The target is an ABM domain-containing protein: MPQSTVAIHTTRVLARAGCSGQVEACLSPLIEPTLQMQGCLHFALQQSRNEPLLWHVVGYWQDQASMLAYFESPLMQVYSVLMHSHVVDRLDFQSDCDAAVSGLQKRAG

The starting antibody Fv, with each chain numbered sequentially, is: VH: EVQLVQSGPELKKPGASVKVSCKASGYTFTNLFMNWVRQAPGQGLEWMGWIIADEGKTTYADDFKGRFVFSLDTSVSTAYLQISSLKAEDTAVYYCERFGDDGNWGQGTLVTVSS VL: DIQVTQSPSSLSASVGDRVTITCITSTDIGKNLNWYQQKPGKVPKLLISGASKLQPGVPSRFSGSGSGTDFTLTISSLQPEDVATYYCLQYRNGIFTFGQGTKVEIK

The two are predicted to dock like this:
Amino acid sequence: MPQSTVAIHTTRVLARAGCSGQVEACLSPLIEPTLQMQGCLHFALQQSRNEPLLWHVVGYWQDQASMLAYFESPLMQVYSVLMHSHVVDRLDFQSDCDAAVSGLQKRAG
Amino acid sequence: EVQLVQSGPELKKPGASVKVSCKASGYTFTNLFMNWVRQAPGQGLEWMGWIIADEGKTTYADDFKGRFVFSLDTSVSTAYLQISSLKAEDTAVYYCERFGDDGNWGQGTLVTVSS
Amino acid sequence: DIQVTQSPSSLSASVGDRVTITCITSTDIGKNLNWYQQKPGKVPKLLISGASKLQPGVPSRFSGSGSGTDFTLTISSLQPEDVATYYCLQYRNGIFTFGQGTKVEIK
Repeated sequence: MPQSTVAIHTTRVLARAGCSGQVEACLSPLIEPTLQMQGCLHFALQQSRNEPLLWHVVGYWQDQASMLAYFESPLMQVYSVLMHSHVVDRLDFQSDCDAAVSGLQKRAG
Repeated sequence: EVQLVQSGPELKKPGASVKVSCKASGYTFTNLFMNWVRQAPGQGLEWMGWIIADEGKTTYADDFKGRFVFSLDTSVSTAYLQISSLKAEDTAVYYCERFGDDGNWGQGTLVTVSS
Repeated sequence: DIQVTQSPSSLSASVGDRVTITCITSTDIGKNLNWYQQKPGKVPKLLISGASKLQPGVPSRFSGSGSGTDFTLTISSLQPEDVATYYCLQYRNGIFTFGQGTKVEIK
């Protein structure tokens, strides 16, 4: 029985009060380079309509290996920059592969 | 096992609209990446665009921006393709395809546009 | 956008022959390429994903190779049930382009 191999992640970024624009400015440059990566089908930054401090970074990948390569890429340094800028209250990395995000939660925490 | 079952053939006049359905069974929409593909009679496959479950986000190929609209109804696990202002050149088989290594195709829906 | 040129457009070969179908892309797509088989009157079927990954249930006489801009589908020993039109599909950046198709027939 074939199973889906399209892999999905969501990174939730909760901006500190007054810092939503700074979070957007830091994350927006991630979009185009990530779309150029092997296996990236869709990658987007979304602001929650009802929670303007809450941002979602959503990615759809051909397979889990492609998504893992993203999480291990230098592009992930953007989240370190965010945390050091003191503009974020919380980062939460979620995917349909727990091993892919476990190291990222440590670095964000 | 996942199956994609499309609605039956349609015979329409120019200027009318049609809505093709693509119902998924045995699968949730959480990982859905759905292509729509056109095949005119005797012709090759032509990618129209995709829709994903993330709030029904879509992308359309350049030739399909305008009259072609994809949508989802997650409560019934069904994707839709709506074509407005039908033209004779819209006559084709329209496929839904769940993209991925385990991907599968609907059986196709013939839409015929004739005076 | 990315152009895909598939060749040949048709071919006729004998049972047992080695068949080679190529796709050339206008820009580097890495390995973001699938191969599909469409038998007459049937829906397309995925044979190979990621340029070279053979799908479960696909006979081992089918193989794919290539990276970047040049890609090949090979049938090592053509069988009567392989009569079909074959398509490549590039999907770099989530924008998809089918090749024109290659119709394979038995002599």

All structures and outcomes here are computed predictions, and none has been tested in the laboratory.

What happens with Y to L at heavy-chain position 27, in CDR-H1?

Predicted binding is about the same. Neither the aromatic ring nor the smaller leucine makes lasting contact with the target, so there seems little to gain or lose. The starting design remains the template, the best design so far and the basis for the next candidate.

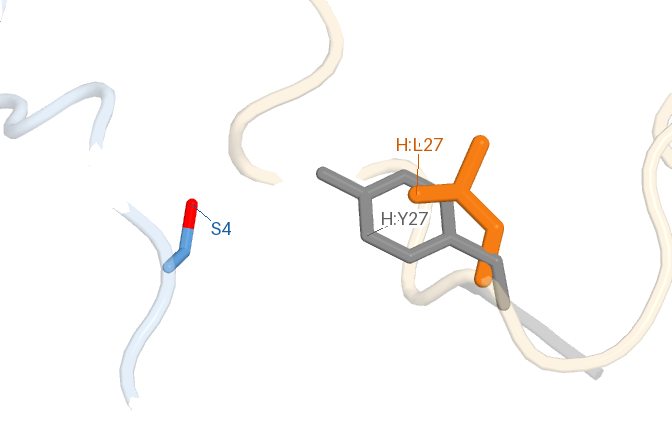
Y to L at heavy-chain position 27 is shown with target S4, with the old side chain gray, the new one orange and the target blue. Throughout, dashed lines are the polar contacts of just the one model drawn; the text counts only contacts that most of the models share.

How does G to N at light-chain position 94, in CDR-L3, fare?

This candidate is predicted to bind more weakly and is dropped. Glycine grazes target C40 and L41, while asparagine grazes L35, L41 and H42, and light-chain Y91 gains packing against target L41. The edit may place a polar amide near hydrophobic residues without supplying a hydrogen-bond partner.

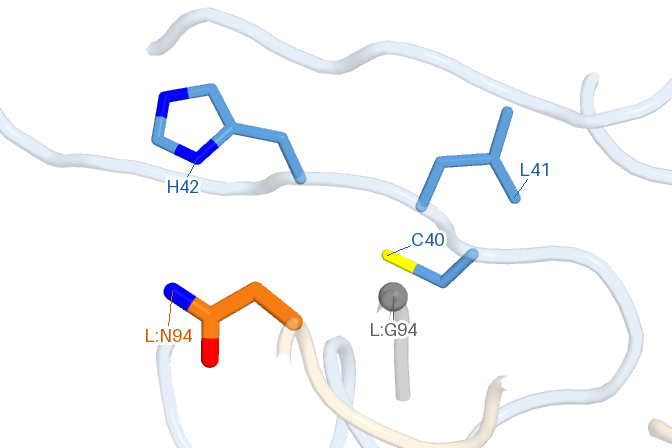
G to N at light-chain position 94 appears with target C40, L41 and H42.

What does D to Y at heavy-chain position 102, in CDR-H3, do?

The candidate is predicted to bind more tightly and becomes the template. Aspartate lies against target Q3 and S4 and hydrogen-bonds to the S4 backbone, whereas tyrosine rests on P2. Light-chain Y91 loses its hydrogen bond to target Q62, but target T5 gains packing from heavy-chain R98 and hydrogen bonds from the backbones of heavy-chain F99 and D101. The benefit probably comes from the whole loop settling against the target's N-terminal segment.

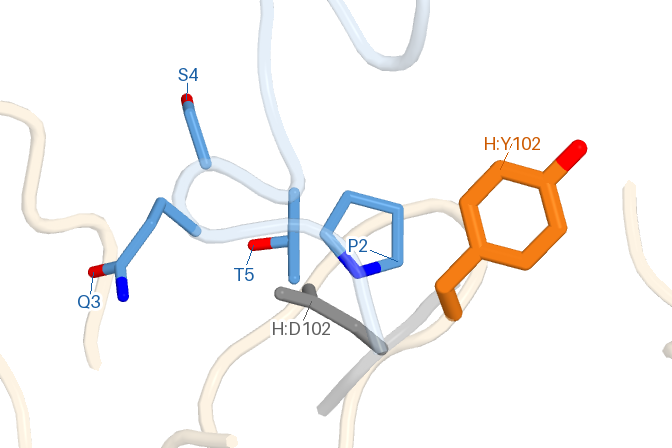
D to Y at heavy-chain position 102 appears with target P2, Q3, S4 and T5.

What about G to E at heavy-chain position 100, in the same loop?

It is predicted to bind much more weakly, so glycine stays. Glycine skims target T5, V6 and Q62. Glutamate hydrogen-bonds to the V6 backbone, and the light chain gains contacts, but the newly acquired grip on T5 disappears. The loop may need glycine's small size or flexibility to lie there.

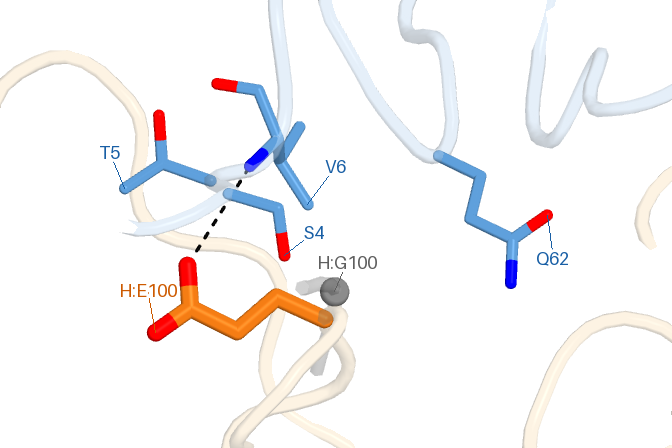
G to E at heavy-chain position 100 appears with target S4, T5, V6 and Q62.

What follows from S to D at light-chain position 49, in the framework?

Much weaker binding is predicted, and the template stands. Serine only brushes target Q62, while aspartate brings a negative charge close to target D63. Repulsion plausibly unsettles the neighbouring CDR-H3: despite new light-chain contacts, heavy-chain D101 loses hydrogen bonds to target T5 and Q62.

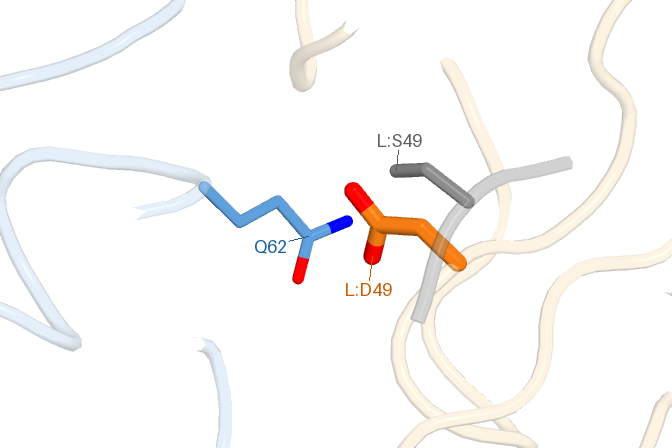
S to D at light-chain position 49 appears with target Q62.

What if heavy-chain edits Y to N at position 27 and F to M at position 33 accompany light-chain edits R to Y at position 92 and F to R at position 96?

The combination is predicted to bind far more weakly and is set aside. In the template, heavy-chain F33 sits against target V6, L41 and Y60, while the other edited residues lightly touch target Q3, Q36 or L41. The candidate cannot be placed reliably, so its contacts are unknown. Losing aromatic rings and adding charge near target L41 could hurt, but no single edit can be blamed.

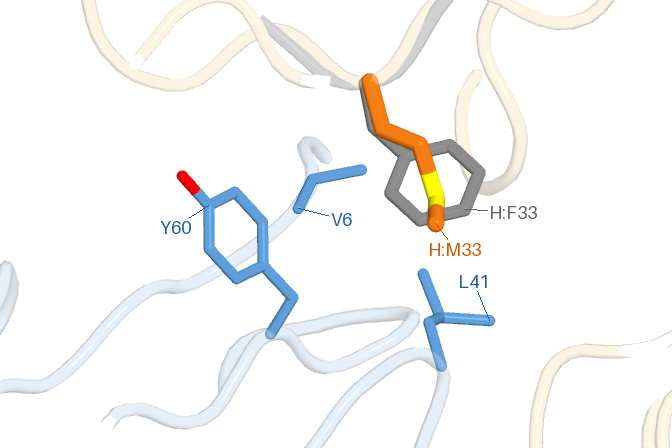
F to M at heavy-chain position 33 appears with target V6, L41 and Y60.

How does N to D at light-chain position 32, in CDR-L1, turn out?

Predicted to bind more tightly, this candidate is the new template. Both residues hydrogen-bond to the backbone of target G39, but aspartate packs against Q38 where asparagine hydrogen-bonds to it. Light-chain K31 also loses its backbone hydrogen bond to that glutamine. A carboxylate may accept the G39 bond more strongly while keeping the same shape.

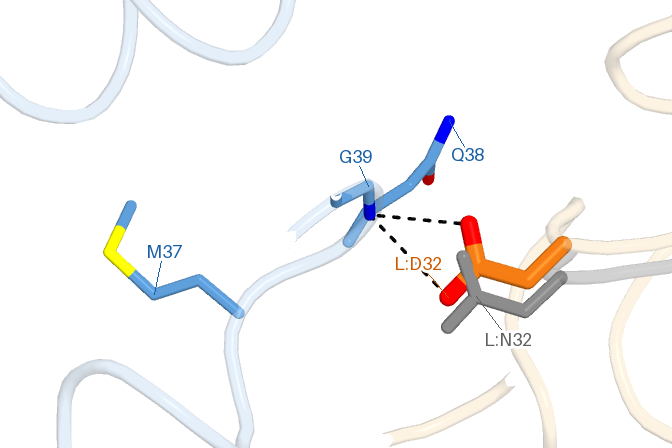
N to D at light-chain position 32 appears with target M37, Q38 and G39.

On this template, what does Y to L at heavy-chain position 27 do?

It leaves predicted binding essentially unchanged and is not kept. Tyrosine now rests against target Q3, and leucine gives up that contact, which suggests it contributes little.

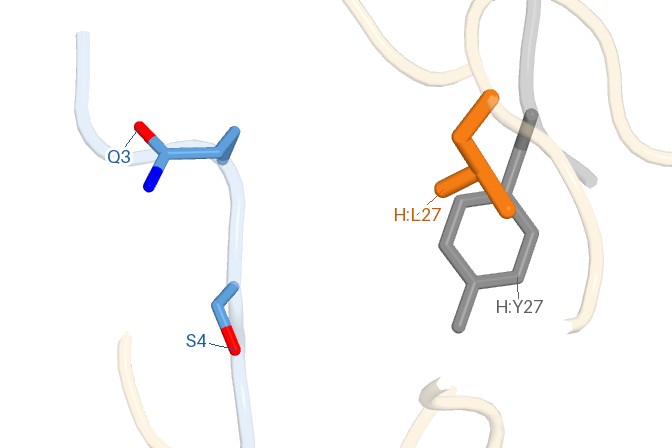
Y to L at heavy-chain position 27 appears with target Q3 and S4.

What comes of D to T at light-chain position 32?

With threonine, the antibody is predicted to bind much more weakly, so aspartate stays. The packing against target Q38 and hydrogen bond to G39 fade to glancing contacts, and target Q62 hydrogen-bonds to light-chain Y91 in place of heavy-chain D101. Threonine's hydroxyl may lack the reach to replace the carboxylate.

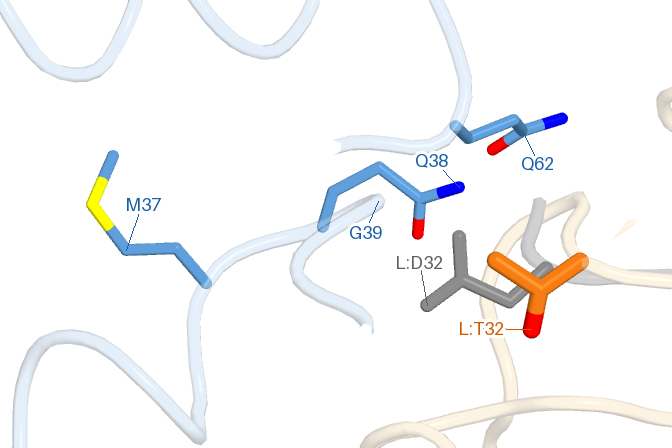
D to T at light-chain position 32 appears with target M37, Q38, G39 and Q62.

And G to R at heavy-chain position 103, in CDR-H3?

Predicted binding weakens sharply, and the edit is discarded. Glycine grazes target T5, whereas arginine finds no stable partner. Heavy-chain R98 loses its hydrogen bond to the target Q3 backbone, and heavy-chain F99 and D101 lose theirs to target T5. As at position 100, a large side chain seems to dislodge the loop.

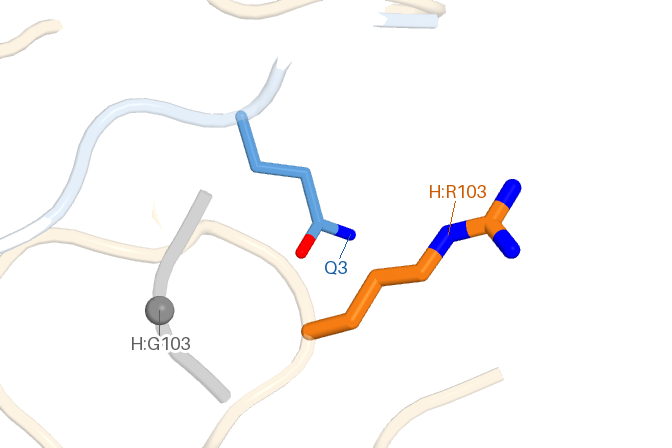
G to R at heavy-chain position 103 appears with target Q3, the old binder overlaid on the new pose.

What results from heavy-chain edits L to D at position 32, F to A at position 99 and D to E at position 101, plus R to S at light-chain position 92?

This candidate is predicted to bind far more weakly, leaving the template in place. It has no trustworthy modelled arrangement on the target, so only the old contacts are known. Heavy-chain L32 brushes target Y60, heavy-chain F99 and D101 hold target T5, L41 and Q62, and light-chain R92 bonds to the target Q36 backbone. Removing the ring from L41 is one possible cost, but the effects cannot be separated.

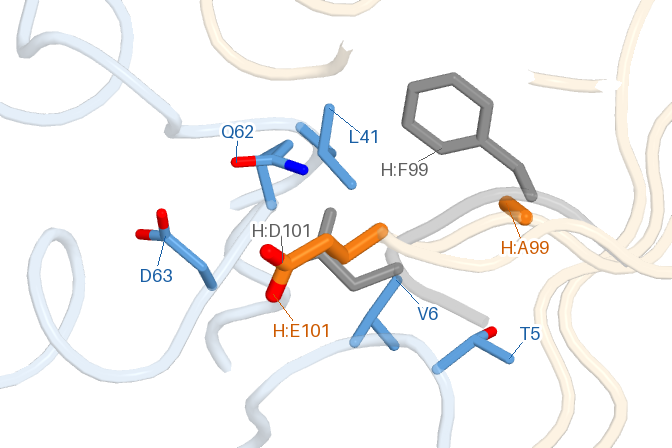
Heavy-chain D to E at position 101 and F to A at position 99 are overlaid on the template's pose with target T5, V6, L41, Q62 and D63.

How about heavy-chain edits Y to V at position 27, D to E at position 54 and F to W at position 99, with D to E at light-chain position 32?

The result is predicted to bind more weakly and is not adopted. Valine retains only a faint touch on target Q3. Heavy-chain E54 keeps target Y60 and adds V58 but loses the Q46 hydrogen bond. Tryptophan keeps target L41, adds Q62 and shifts its backbone bond from T5 to S4. Light-chain E32 preserves aspartate's contacts, while light-chain K53 loses its salt bridge to target D63. The larger side chains may together disturb the fit.

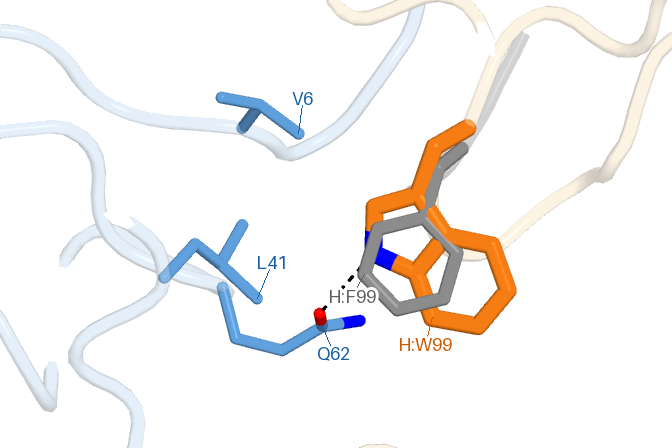
F to W at heavy-chain position 99 appears with target V6, L41 and Q62.

What is the effect of E to L at heavy-chain position 55, in CDR-H2?

The candidate is predicted to bind much more weakly, so glutamate remains. Glutamate skims target Q46 and R49, and leucine only Q46, which hardly explains so large a change. Lost attraction to R49 might shift the loop, since heavy-chain I52 stops packing against target H42. Heavy-chain F33 likewise loses target Y60, and light-chain Y91 loses target L41.

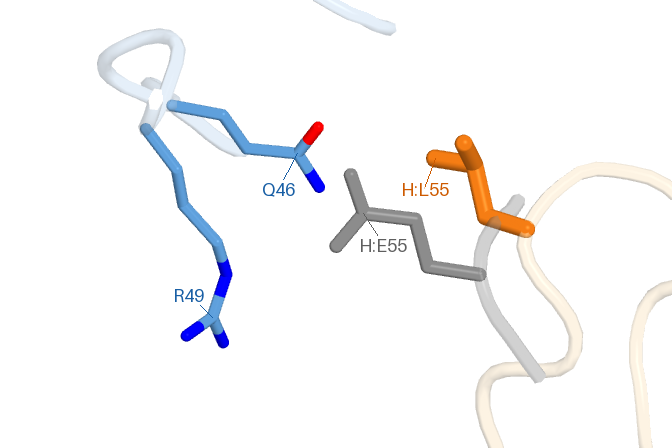
E to L at heavy-chain position 55 appears with target Q46 and R49.

What happens when heavy-chain edits Y to L at position 27 and T to S at position 28 join light-chain edits G to K at position 30 and N to T at position 93?

This combination is predicted to bind more tightly and becomes the template. The edited heavy-chain residues let go of target Q3, and light-chain T93 keeps asparagine's faint contacts with target L35, Q36, C40 and L41. Lysine lies along target Q38, which glycine only grazes. New hydrogen bonds link heavy-chain N31 to target S4, light-chain K53 to target Q62 and light-chain R92 to target Q36. Lysine's reach may help, but no candidate tests it alone.

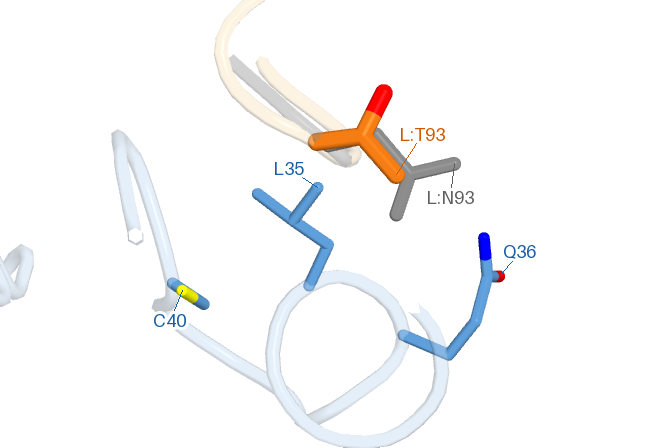
N to T at light-chain position 93 appears with target L35, Q36 and C40.

Where does F to L at heavy-chain position 33, in CDR-H1, lead?

Much weaker binding is predicted, and phenylalanine is retained. Its ring spans target V6, L41 and Y60, whereas leucine reaches only V6. Heavy-chain D54 also stops packing against target Y60. This hydrophobic patch appears to need the breadth of an aromatic ring.

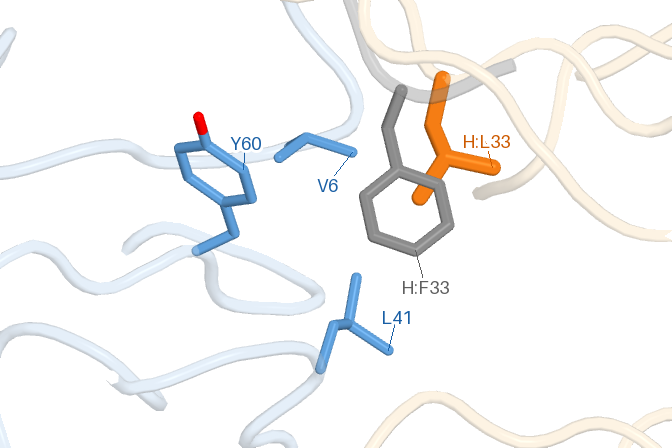
F to L at heavy-chain position 33 appears with target V6, L41 and Y60.

How does D to V at light-chain position 32 compare?

It is predicted to bind far more weakly than the template, which stands. Valine still packs against target Q38, but its side chain cannot hydrogen-bond to G39, and heavy-chain D101 loses its bonds to target T5 and Q62. Together with threonine, this suggests that the position needs a well-placed hydrogen-bond acceptor.

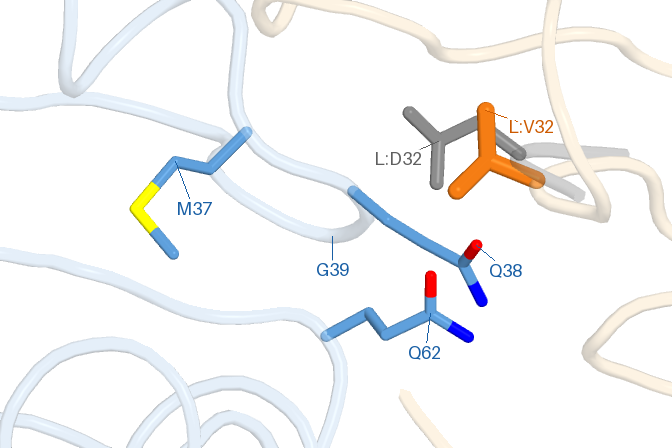
D to V at light-chain position 32 appears with target M37, Q38, G39 and Q62.

Which design comes out best overall?

The last template does, and it is predicted to bind much more tightly than the start. Its heavy-chain edits are Y to L at position 27, T to S at position 28 and D to Y at position 102. Its light-chain edits are G to K at position 30, N to D at position 32 and N to T at position 93.

Its sequence is: VH: EVQLVQSGPELKKPGASVKVSCKASGLSFTNLFMNWVRQAPGQGLEWMGWIIADEGKTTYADDFKGRFVFSLDTSVSTAYLQISSLKAEDTAVYYCERFGDYGNWGQGTLVTVSS VL: DIQVTQSPSSLSASVGDRVTITCITSTDIKKDLNWYQQKPGKVPKLLISGASKLQPGVPSRFSGSGSGTDFTLTISSLQPEDVATYYCLQYRTGIFTFGQGTKVEIK

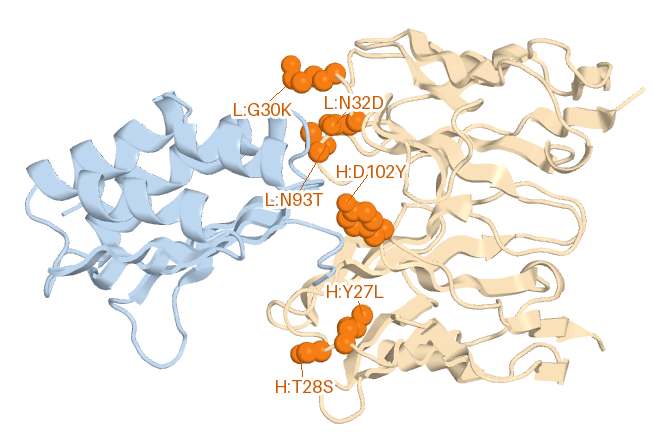
The final complex shows the target in pale blue and the binder in pale orange, with side chains that differ from the start as orange spheres.

What does this target want from a binder?

The predictions favor aromatic and hydrophobic cover over target V6, L41, H42 and Y60, supplied by heavy-chain F33, W50, I52 and F99 and light-chain Y91. They also favor a CDR-H3 backbone bonded to target T5, with tyrosine at heavy-chain position 102 and glycines at 100 and 103. Around this core, polar pairings join light-chain D32 to the target G39 backbone, light-chain K53 to target Q62 and D63, light-chain R92 to target Q36, and heavy-chain D54 to target Q46.

On the heavy chain, the predictions argue against shrinking the ring at position 33, putting leucine at 55 or replacing the CDR-H3 glycines with large side chains. On the light chain, they disfavor short branched residues at 32, asparagine at 94 and a negative charge at 49, beside target D63.